# Minibinder design review: pyridoxamine 5'-phosphate oxidase

The target is pyridoxamine 5'-phosphate oxidase from Streptomycetaceae.

Target sequence: MVRSDTPDGDVPDVWPADSRGAEDCTREQSLELLRQTVIGRLIHTDDAMPAVTPSCFTLDSLGEVVVPVPATWRADLMDGEVVGFQTDRFDEQTLQGWTVLIVGRSRLVTDPVKIAGLRHRGPLHWGHRPTSGYLSIHPELVTGQRFGS

Starting binder sequence: SDEDEEDLKLLKKILRKVFKVFPITKEERKEFLRMLMKLLKEKKEDESVMDVLQKFLRELKEKGEEKYERIKRMVMIVFLALFALKEMKKR

Co-folded model of the target and the binder:
């Protein structure tokens, strides 16, 4: 547990609800919500330009987000880079739901036992074939919001 | 512009959360804010807040000094968070 030395100035821990009825989730609440979905969006940069790529994911036993790397990508060039991952769930009729964003450093998964498990259980790549490997994303910044409740 | 005002509000929210959880010294935070405020003050009418953050990242990359590595990582976190949160609001 990291001890919080609050910076000078008044910085609230949880953002207040806005006029749309959105309420902030704690870090723990947000990470728990990640267990409810299997598809999201990898947010990354290509030559300093932001890009969004749909991706399946899983949450590993250490609480990291694991995504497959498409065969056309250079997985070795993504190792150590900061990326984001966003997922959500909304009921189409009530518009109730939630969204979660994590941002943090990624690392190429190299442990052969972990790789074997990922190939067996997922996450799946589009077309059901992971070809370049897997990235594990450490959730440094975590934000979550609930809507409509 | 209206978009700039909204982006700055999101940026302020992101910074509040990042300063709470990201391991940066008080001196590094002050230097980050000094550099960011300078770039925001110099922002041209045809540039967005996202453009300012991209410029910030390019300047830090060009400096290449070890002392800026944590600031660079923090700027990247802020940049991707701002981008993602703007995309989520369009939905």
């Amino acid at each position: 547990m990291v001890r919080s030395d609050t910076p000078d100035g008044d910085v609230p821990d949880v953002w207040p609800a806005d006029s749309r009825g959105a309420e902030d989730c704690t870090r723990e609440q947000s990470l728990e919500l990640l267990r409810q979905t299997v598809i999201g969006r990898l947010i990354h940069t290509d030559d300093a330009m932001p890009a969004v790529t749909p991706s399946c994911f899983t949450l590993d036993s250490l609480g990291e987000v694991v995504v497959p790397v498409p065969a056309t990508w250079r997985a070795d060039l993504m190792d150590g880079e900061v990326v984001g991952f966003q997922t959500d769930r909304f009921d189409e009729q009530t518009l109730q739901g939630w969204t979660v964003l994590i941002v943090g450093r990624s690392r190429l998964v190299t442990d052969p036992v972990k790789i074997a498990g990922l190939r067996h259980r997922g996450p799946l790549h589009w077309g059901h074939r992971p070809t370049s490997g897997y990235l594990s994303i450490h959730p440094e910044l975590v934000t979550g919001q609930r809507f409509g409740s | 512009s209206d978009e700039d005002e909204e982006d700055l509000k999101l940026l302020k929210k992101i910074l509040r959360k990042v300063f709470k959880v990201f391991p940066i010294t008080k001196e590094e935070r002050k230097e980050f804010l000094r550099m960011l405020m300078k770039l925001l003050k110099e922002k041209k009418e045809d540039e967005s807040v996202m453009d300012v953050l991209q410029k910030f990242l390019r300047e830090l990359k060009e400096k290449g000094e070890e002392k800026y590595e944590r600031i660079k990582r923090m700027v990247m976190i802020v940049f991707l968070a701002l981008f993602a949160l703007k995309e989520m609001k369009k939905r």

All structures and outcomes here were computed by a structure prediction model, and none has been confirmed by experiment.

## 1. Lys20Met/Ala84Ile

Lys20Met/Ala84Ile was a far poorer predicted binder than the starting design, which remained the parent sequence. In binder helix 1, Lys20 had made no consistent target contact, while Ala84 in helix 4 had rested against the target's Leu101. The variant could not be placed reliably. Branched isoleucine may have crowded a spot suited to alanine, though the two edits were not separated.

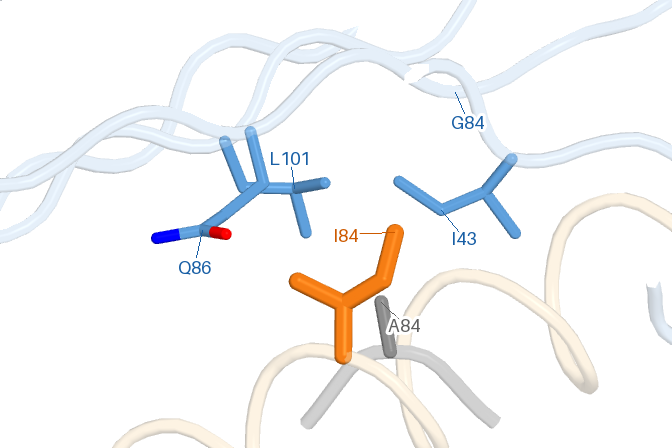
Ala84Ile near target Ile43, Gly84, Gln86 and Leu101, with the old side chain in gray, the new one in orange and target residues in blue. Each close-up shows one of several predicted models, with close polar atoms joined by dashes; the text follows the consensus of the predictions, so the two can differ.

## 2. Lys61Met/Arg73Gln

Lys61Met/Arg73Gln was computed to be strongly favorable and became the parent sequence. Arg73, in binder helix 4, had held its positive charge close to the target's Arg105. Neutral Gln73 instead packed against that arginine and Val82. In helix 3, Met61 grazed target Ala48, where lysine had made no stable contact. Binder Phe22 also gained contacts with target Arg105 and Glu140, as did binder Leu57 with Ala48. Relief of charge repulsion was a plausible cause, but neither edit was tested alone.

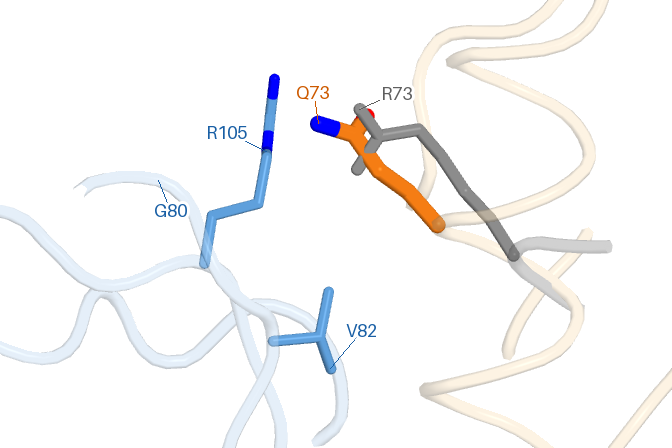
Arg73Gln beside target Gly80, Val82 and Arg105.

## 3. Lys13His/Met61Trp

Lys13His/Met61Trp was far inferior by the score and gave no trustworthy binding pose. In the parent sequence, Lys13 of helix 1 formed a salt bridge with target Asp24, which a shorter, mostly neutral histidine would struggle to keep. Tryptophan also added considerable bulk where Met61 had only brushed target Ala48. Either could have caused the loss.

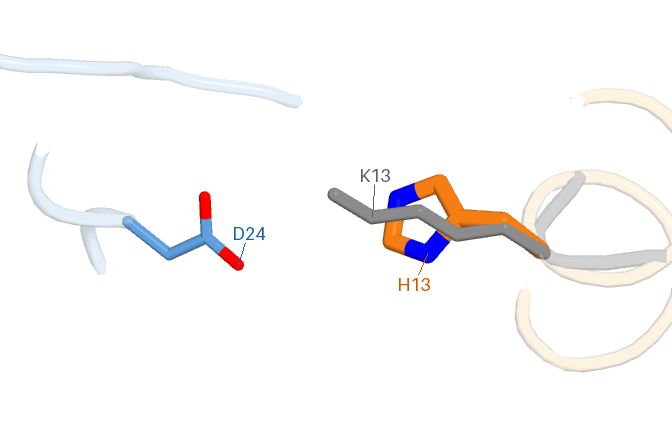
Lys13His near target Asp24, with the variant overlaid on the parent sequence's pose.

## 4. Met76Gln/Phe79Leu

Met76Gln/Phe79Leu was a better predicted binder, and both helix 4 edits were carried into the parent sequence. Met76 had lain against target Thr45 and Val82; glutamine kept the Val82 contact and added a hydrogen bond to Glu81. Phe79 had touched target Thr45 and Pro50, whereas the smaller leucine retained only Pro50. Binder Leu80 now packed against Thr45. The gain may have come from the hydrogen bond, the repacking or both.

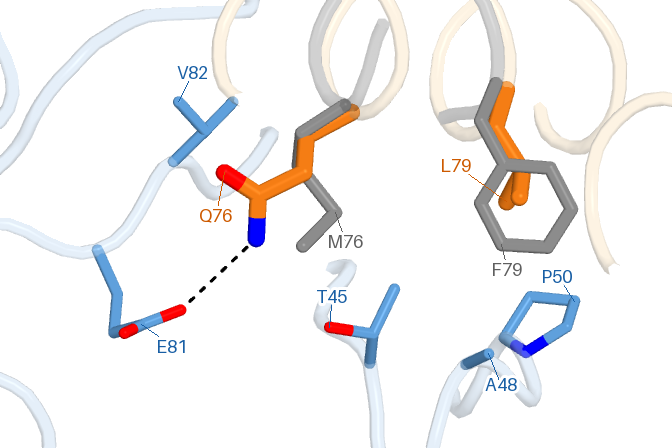
Met76Gln/Phe79Leu with target Thr45, Ala48, Pro50, Glu81 and Val82.

## 5. Met88Glu/Lys89Met

Met88Glu/Lys89Met was computed to be roughly neutral and was not kept. Near the end of helix 4, Met88 had packed against target Gln86 and Thr99. Glutamate hydrogen-bonded to both and still packed on Thr99, suggesting that these polar residues could accept either kind of partner. Met89 lost the lysine's marginal contact with target Arg20.

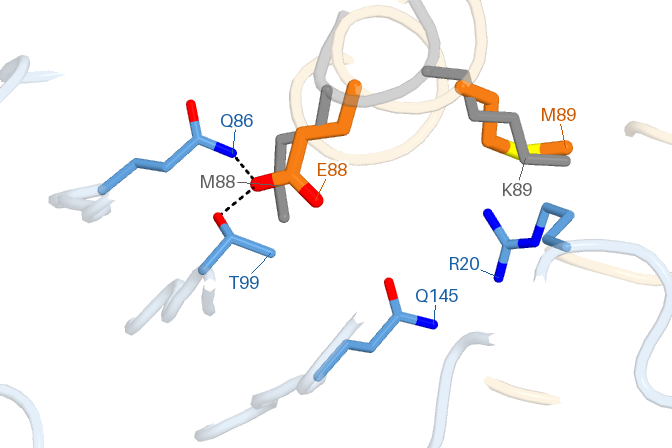
Met88Glu/Lys89Met with target Arg20, Gln86, Thr99 and Gln145.

## 6. Phe83Trp/Ala84Pro

Phe83Trp/Ala84Pro was computed to be strongly unfavorable. Trp83 met the same target residues as phenylalanine (Ile43, Pro50 and Val52), and Pro84 still touched Leu101. However, the binder shifted, its Leu85 losing target Leu101 and its Met88 losing Thr99. Proline cannot donate a helical backbone hydrogen bond, so it may have distorted helix 4, although the larger ring could also have displaced it.

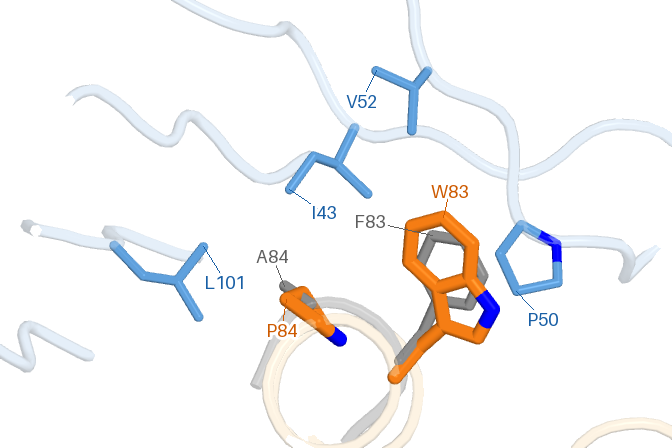
Phe83Trp/Ala84Pro against target Ile43, Pro50, Val52 and Leu101.

## 7. Ser48Thr/Lys89Met

Ser48Thr/Lys89Met was about level with the parent sequence by the score and was not adopted. Binder position 48, in a loop, made no lasting target contact as serine or threonine. Met89 skimmed target Arg20 just as lysine had. Together with step 5, this suggested that position 89 contributed little.

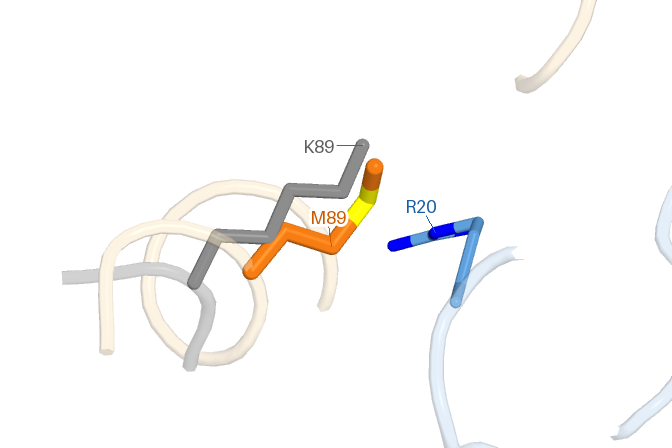
Lys89Met near target Arg20.

## 8. Leu8Met/Ala84Pro

Leu8Met/Ala84Pro was a much poorer predicted binder. Position 8, in helix 1, stayed clear of the target with either side chain. Pro84 added target Ile43 to alanine's Leu101 contact, and binder Gln54 gained packing against target Pro50. These additions did not explain the decline; strain from proline within helix 4 was the likelier cause.

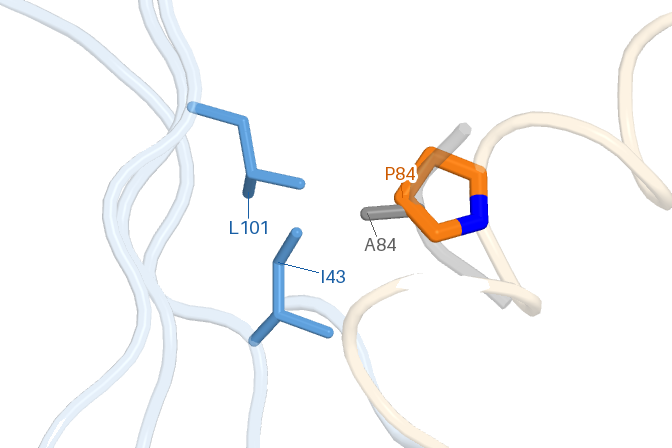
Ala84Pro beside target Ile43 and Leu101.

## 9. Ala84Pro/Met88Glu

Ala84Pro/Met88Glu was markedly inferior by the score. The binder moved, leaving Pro84 only loosely touching target Ile43 and Leu101, while binder Leu85 lost Leu101. Glu88 scarcely reached target Thr99 and lacked the hydrogen bonds seen in step 5. Because glutamate had been tolerated in that step, and all three proline variants fell sharply, proline was the probable culprit.

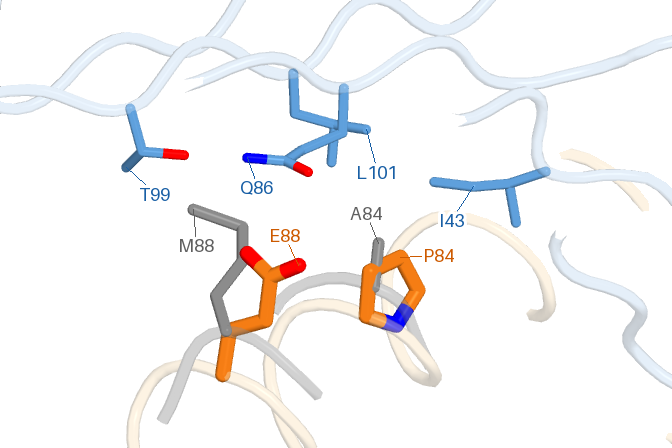
Ala84Pro/Met88Glu with target Ile43, Gln86, Thr99 and Leu101.

## 10. Gln54Lys/Phe83Lys

Gln54Lys/Phe83Lys was computed to be highly unfavorable, and no reliable complex emerged. Gln54, in helix 3, had made only light contact with target Ala48, Met49 and Pro50. Phe83 had covered the nonpolar patch of target Ile43, Pro50 and Val52. Putting a charged amine on that patch was probably the more damaging edit.

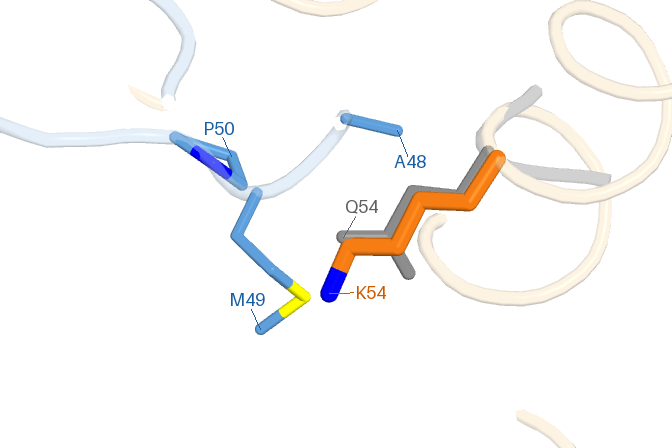
Gln54Lys near target Ala48, Met49 and Pro50.

## 11. Gln54Asn/Leu57Glu

Gln54Asn/Leu57Glu was a far poorer predicted binder, with no dependable pose. Asparagine shortened a helix 3 side chain that had only just reached the target. Glutamate introduced a charge where Leu57 had packed against target Ala48, whose methyl group offers no compensating interaction. The loss of that nonpolar contact may have mattered, but it was not isolated.

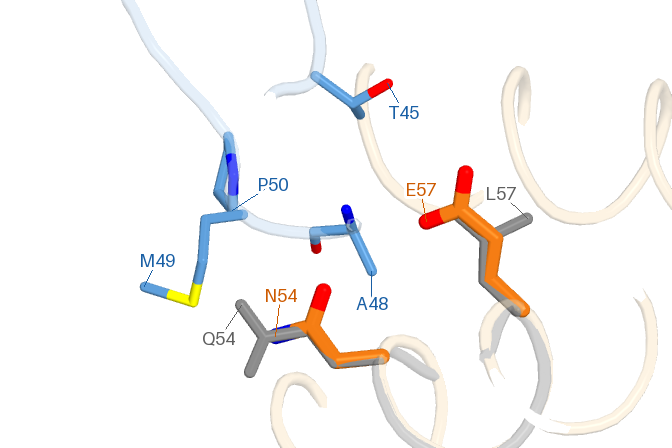
Gln54Asn/Leu57Glu near target Thr45, Ala48, Met49 and Pro50, with the variant superimposed on the parent sequence's pose.

## 12. Gln73Arg/Leu80Glu

Gln73Arg/Leu80Glu was greatly inferior by the score. Arg73 kept the target Val82 contact but restored the positive charge near Arg105. Leu80, in helix 4, had nestled among target Ile43, His44, Thr45, Val82 and Val83. Glutamate retained all but Val83 and hydrogen-bonded to the backbone of target Thr45 and Gly84. Those bonds probably could not repay the cost of burying a carboxylate, and the renewed repulsion may have added to the penalty.

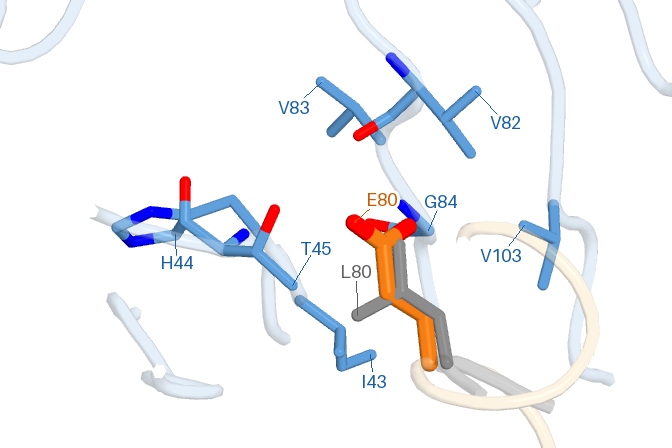
Leu80Glu among target Ile43, His44, Thr45, Val82, Val83, Gly84 and Val103.

## 13. Phe83Tyr/Ala84Gln

Phe83Tyr/Ala84Gln was computed to be unfavorable. Tyr83 preserved the ring's contacts with target Ile43, Pro50 and Val52, while Gln84 reached Ile43 and Gln86 as well as Leu101. Binder Lys17 gained a hydrogen bond to the backbone of target Val142, and binder Leu85 met target Trp15. The contacts alone did not account for the decline, though both edits brought polar groups onto a largely nonpolar surface.

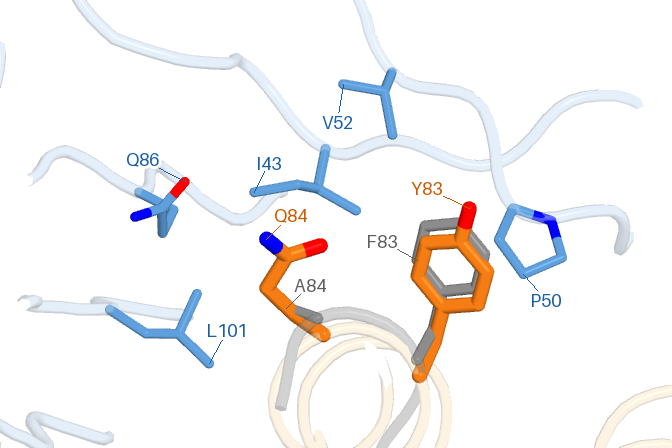
Phe83Tyr/Ala84Gln with target Ile43, Pro50, Val52, Gln86 and Leu101.

## 14. Arg16Tyr/Leu57Val

Arg16Tyr/Leu57Val was a poorer predicted binder. In helix 1, Tyr16 reached target Val11, where arginine had made no regular contact. Binder Lys20 also met Val11, and binder Lys17 gained target Trp15 and a backbone hydrogen bond to Val142. Val57 still touched target Ala48. However, binder Gln76 lost its hydrogen bond to Glu81, and Leu80 lost target His44. The gains along helix 1 apparently did not offset the looser fit of helix 4.

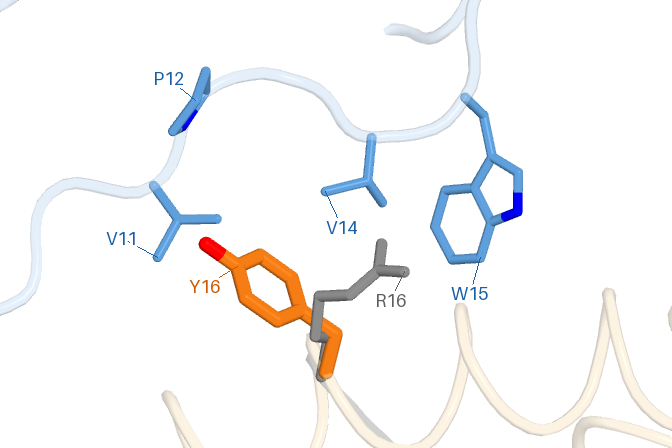
Arg16Tyr near target Val11, Pro12, Val14 and Trp15.

## 15. Ile77Val/Phe83Leu

Ile77Val/Phe83Leu was far inferior by the score and could not be positioned with confidence. Ile77, in helix 4, had bridged target Val82, Val103 and Leu141, while Phe83 had spanned Ile43, Pro50 and Val52. Both replacements were nonpolar but smaller, suggesting that at least one of these sites needed side-chain volume as well as hydrophobicity.

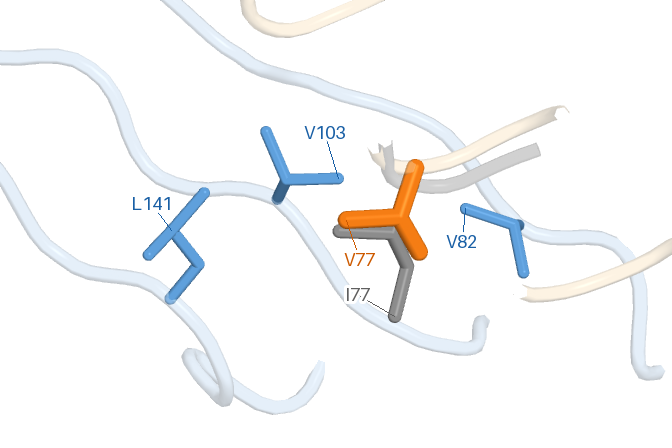
Ile77Val beside target Val82, Val103 and Leu141.

## 16. Leu80Tyr/Met88Gln

Leu80Tyr/Met88Gln was computed to be very unfavorable. Tyr80 kept leucine's partners, added target Val103 and hydrogen-bonded to the Val82 backbone. Gln88 gave up packing on target Gln86 but formed hydrogen bonds to Thr99 and Gln145. Elsewhere, binder Gln54 gained target Pro50, but three binder residues lost partners: Phe22 lost Glu140, Ile77 lost Val82 and Leu85 lost Leu101. Since a polar residue at 88 had been tolerated in step 5, the bulky tyrosine more likely disturbed the surrounding packing.

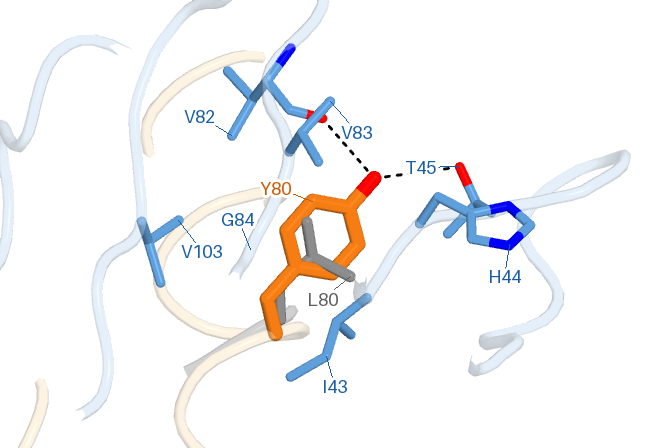
Leu80Tyr among target Ile43, His44, Thr45, Val82, Val83, Gly84 and Val103.

## 17. Gln54Ile/Leu80Asn

Gln54Ile/Leu80Asn was a much poorer predicted binder and yielded no credible pose. Asparagine is close to leucine in size, but its amide would be a poor match for the site around target Ile43, Val82 and Val83. Isoleucine replaced the lightly engaged Gln54 near target Ala48 to Pro50, and its share of the loss was unknown.

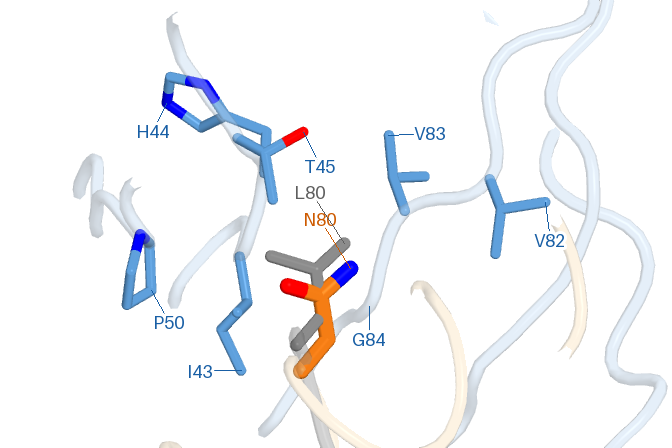
Leu80Asn with target Ile43, His44, Thr45, Pro50, Val82, Val83 and Gly84.

## 18. Leu80Ile/Phe83Gln

Leu80Ile/Phe83Gln was substantially inferior by the score, and the binder shifted on the target. Ile80 retained most of leucine's contacts, trading target His44 for Val103. Gln83 kept only Pro50, losing Ile43 and Val52, while binder Gln54 gained packing on Pro50. Removal of the aromatic ring seemed the larger disruption, although the different branching of isoleucine could have contributed.

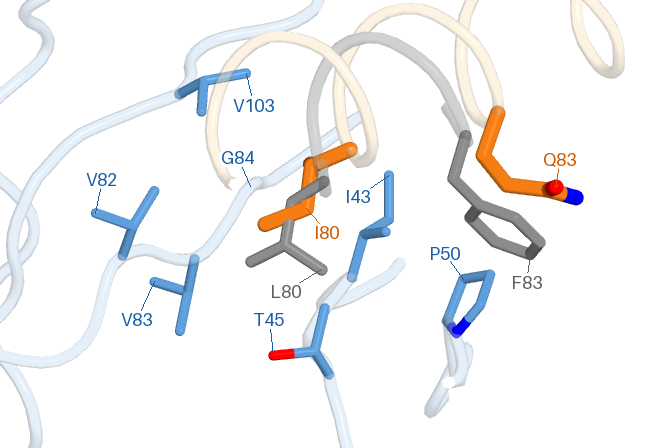
Leu80Ile/Phe83Gln with target Ile43, Thr45, Pro50, Val82, Val83, Gly84 and Val103.

## What the predictions favor

The best design came from step 4 and carried Lys61Met/Arg73Gln/Met76Gln/Phe79Leu. It was a far better predicted binder than the starting design, with a confidently modelled interface.

Final binder sequence: SDEDEEDLKLLKKILRKVFKVFPITKEERKEFLRMLMKLLKEKKEDESVMDVLQKFLRELMEKGEEKYERIKQMVQIVLLALFALKEMKKR

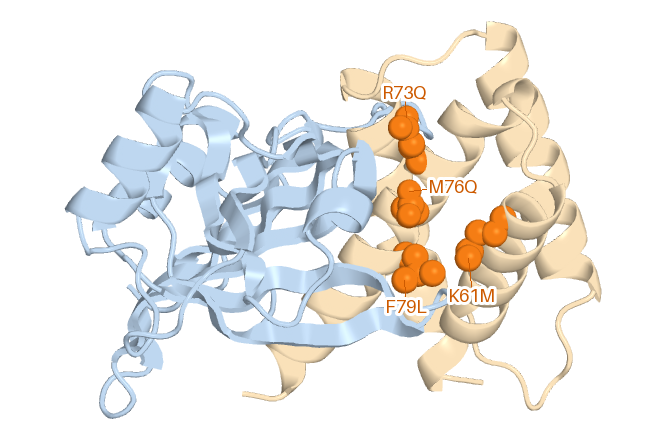
The final complex, with the target in pale blue, the binder in pale orange and side chains that differ from the start as orange spheres.

The predictions favored laying binder helix 4 across the target's strands, anchored by well-fitted nonpolar side chains. These were Ile77 against target Val82, Val103 and Leu141; Leu80 against Ile43 to Thr45, Val82 and Val83; Phe83 against Ile43, Pro50 and Val52; and a small Ala84 against Leu101. Every variant that altered one of these four was computed to be unfavorable, though each carried two edits.

Around this core, the predictions favored neutral glutamine at binder position 73 beside target Arg105, a hydrogen-bonding glutamine at 76 for target Glu81, and leucine at 79 against target Pro50. Further support came from binder Lys17 and Val18 on target Leu141, Phe22 on Arg105 and Glu140, and Leu57 and Arg58 on Ala48. Binder positions 48, 88 and 89 appeared more tolerant. Two like-charge pairs remained unaddressed: binder Arg70 near target Arg105, and binder Arg91 near target Arg20.

The predictions argued against proline at binder position 84, positive charge at 73, and polar, charged or differently sized side chains at the anchors, even when these added contacts or hydrogen bonds.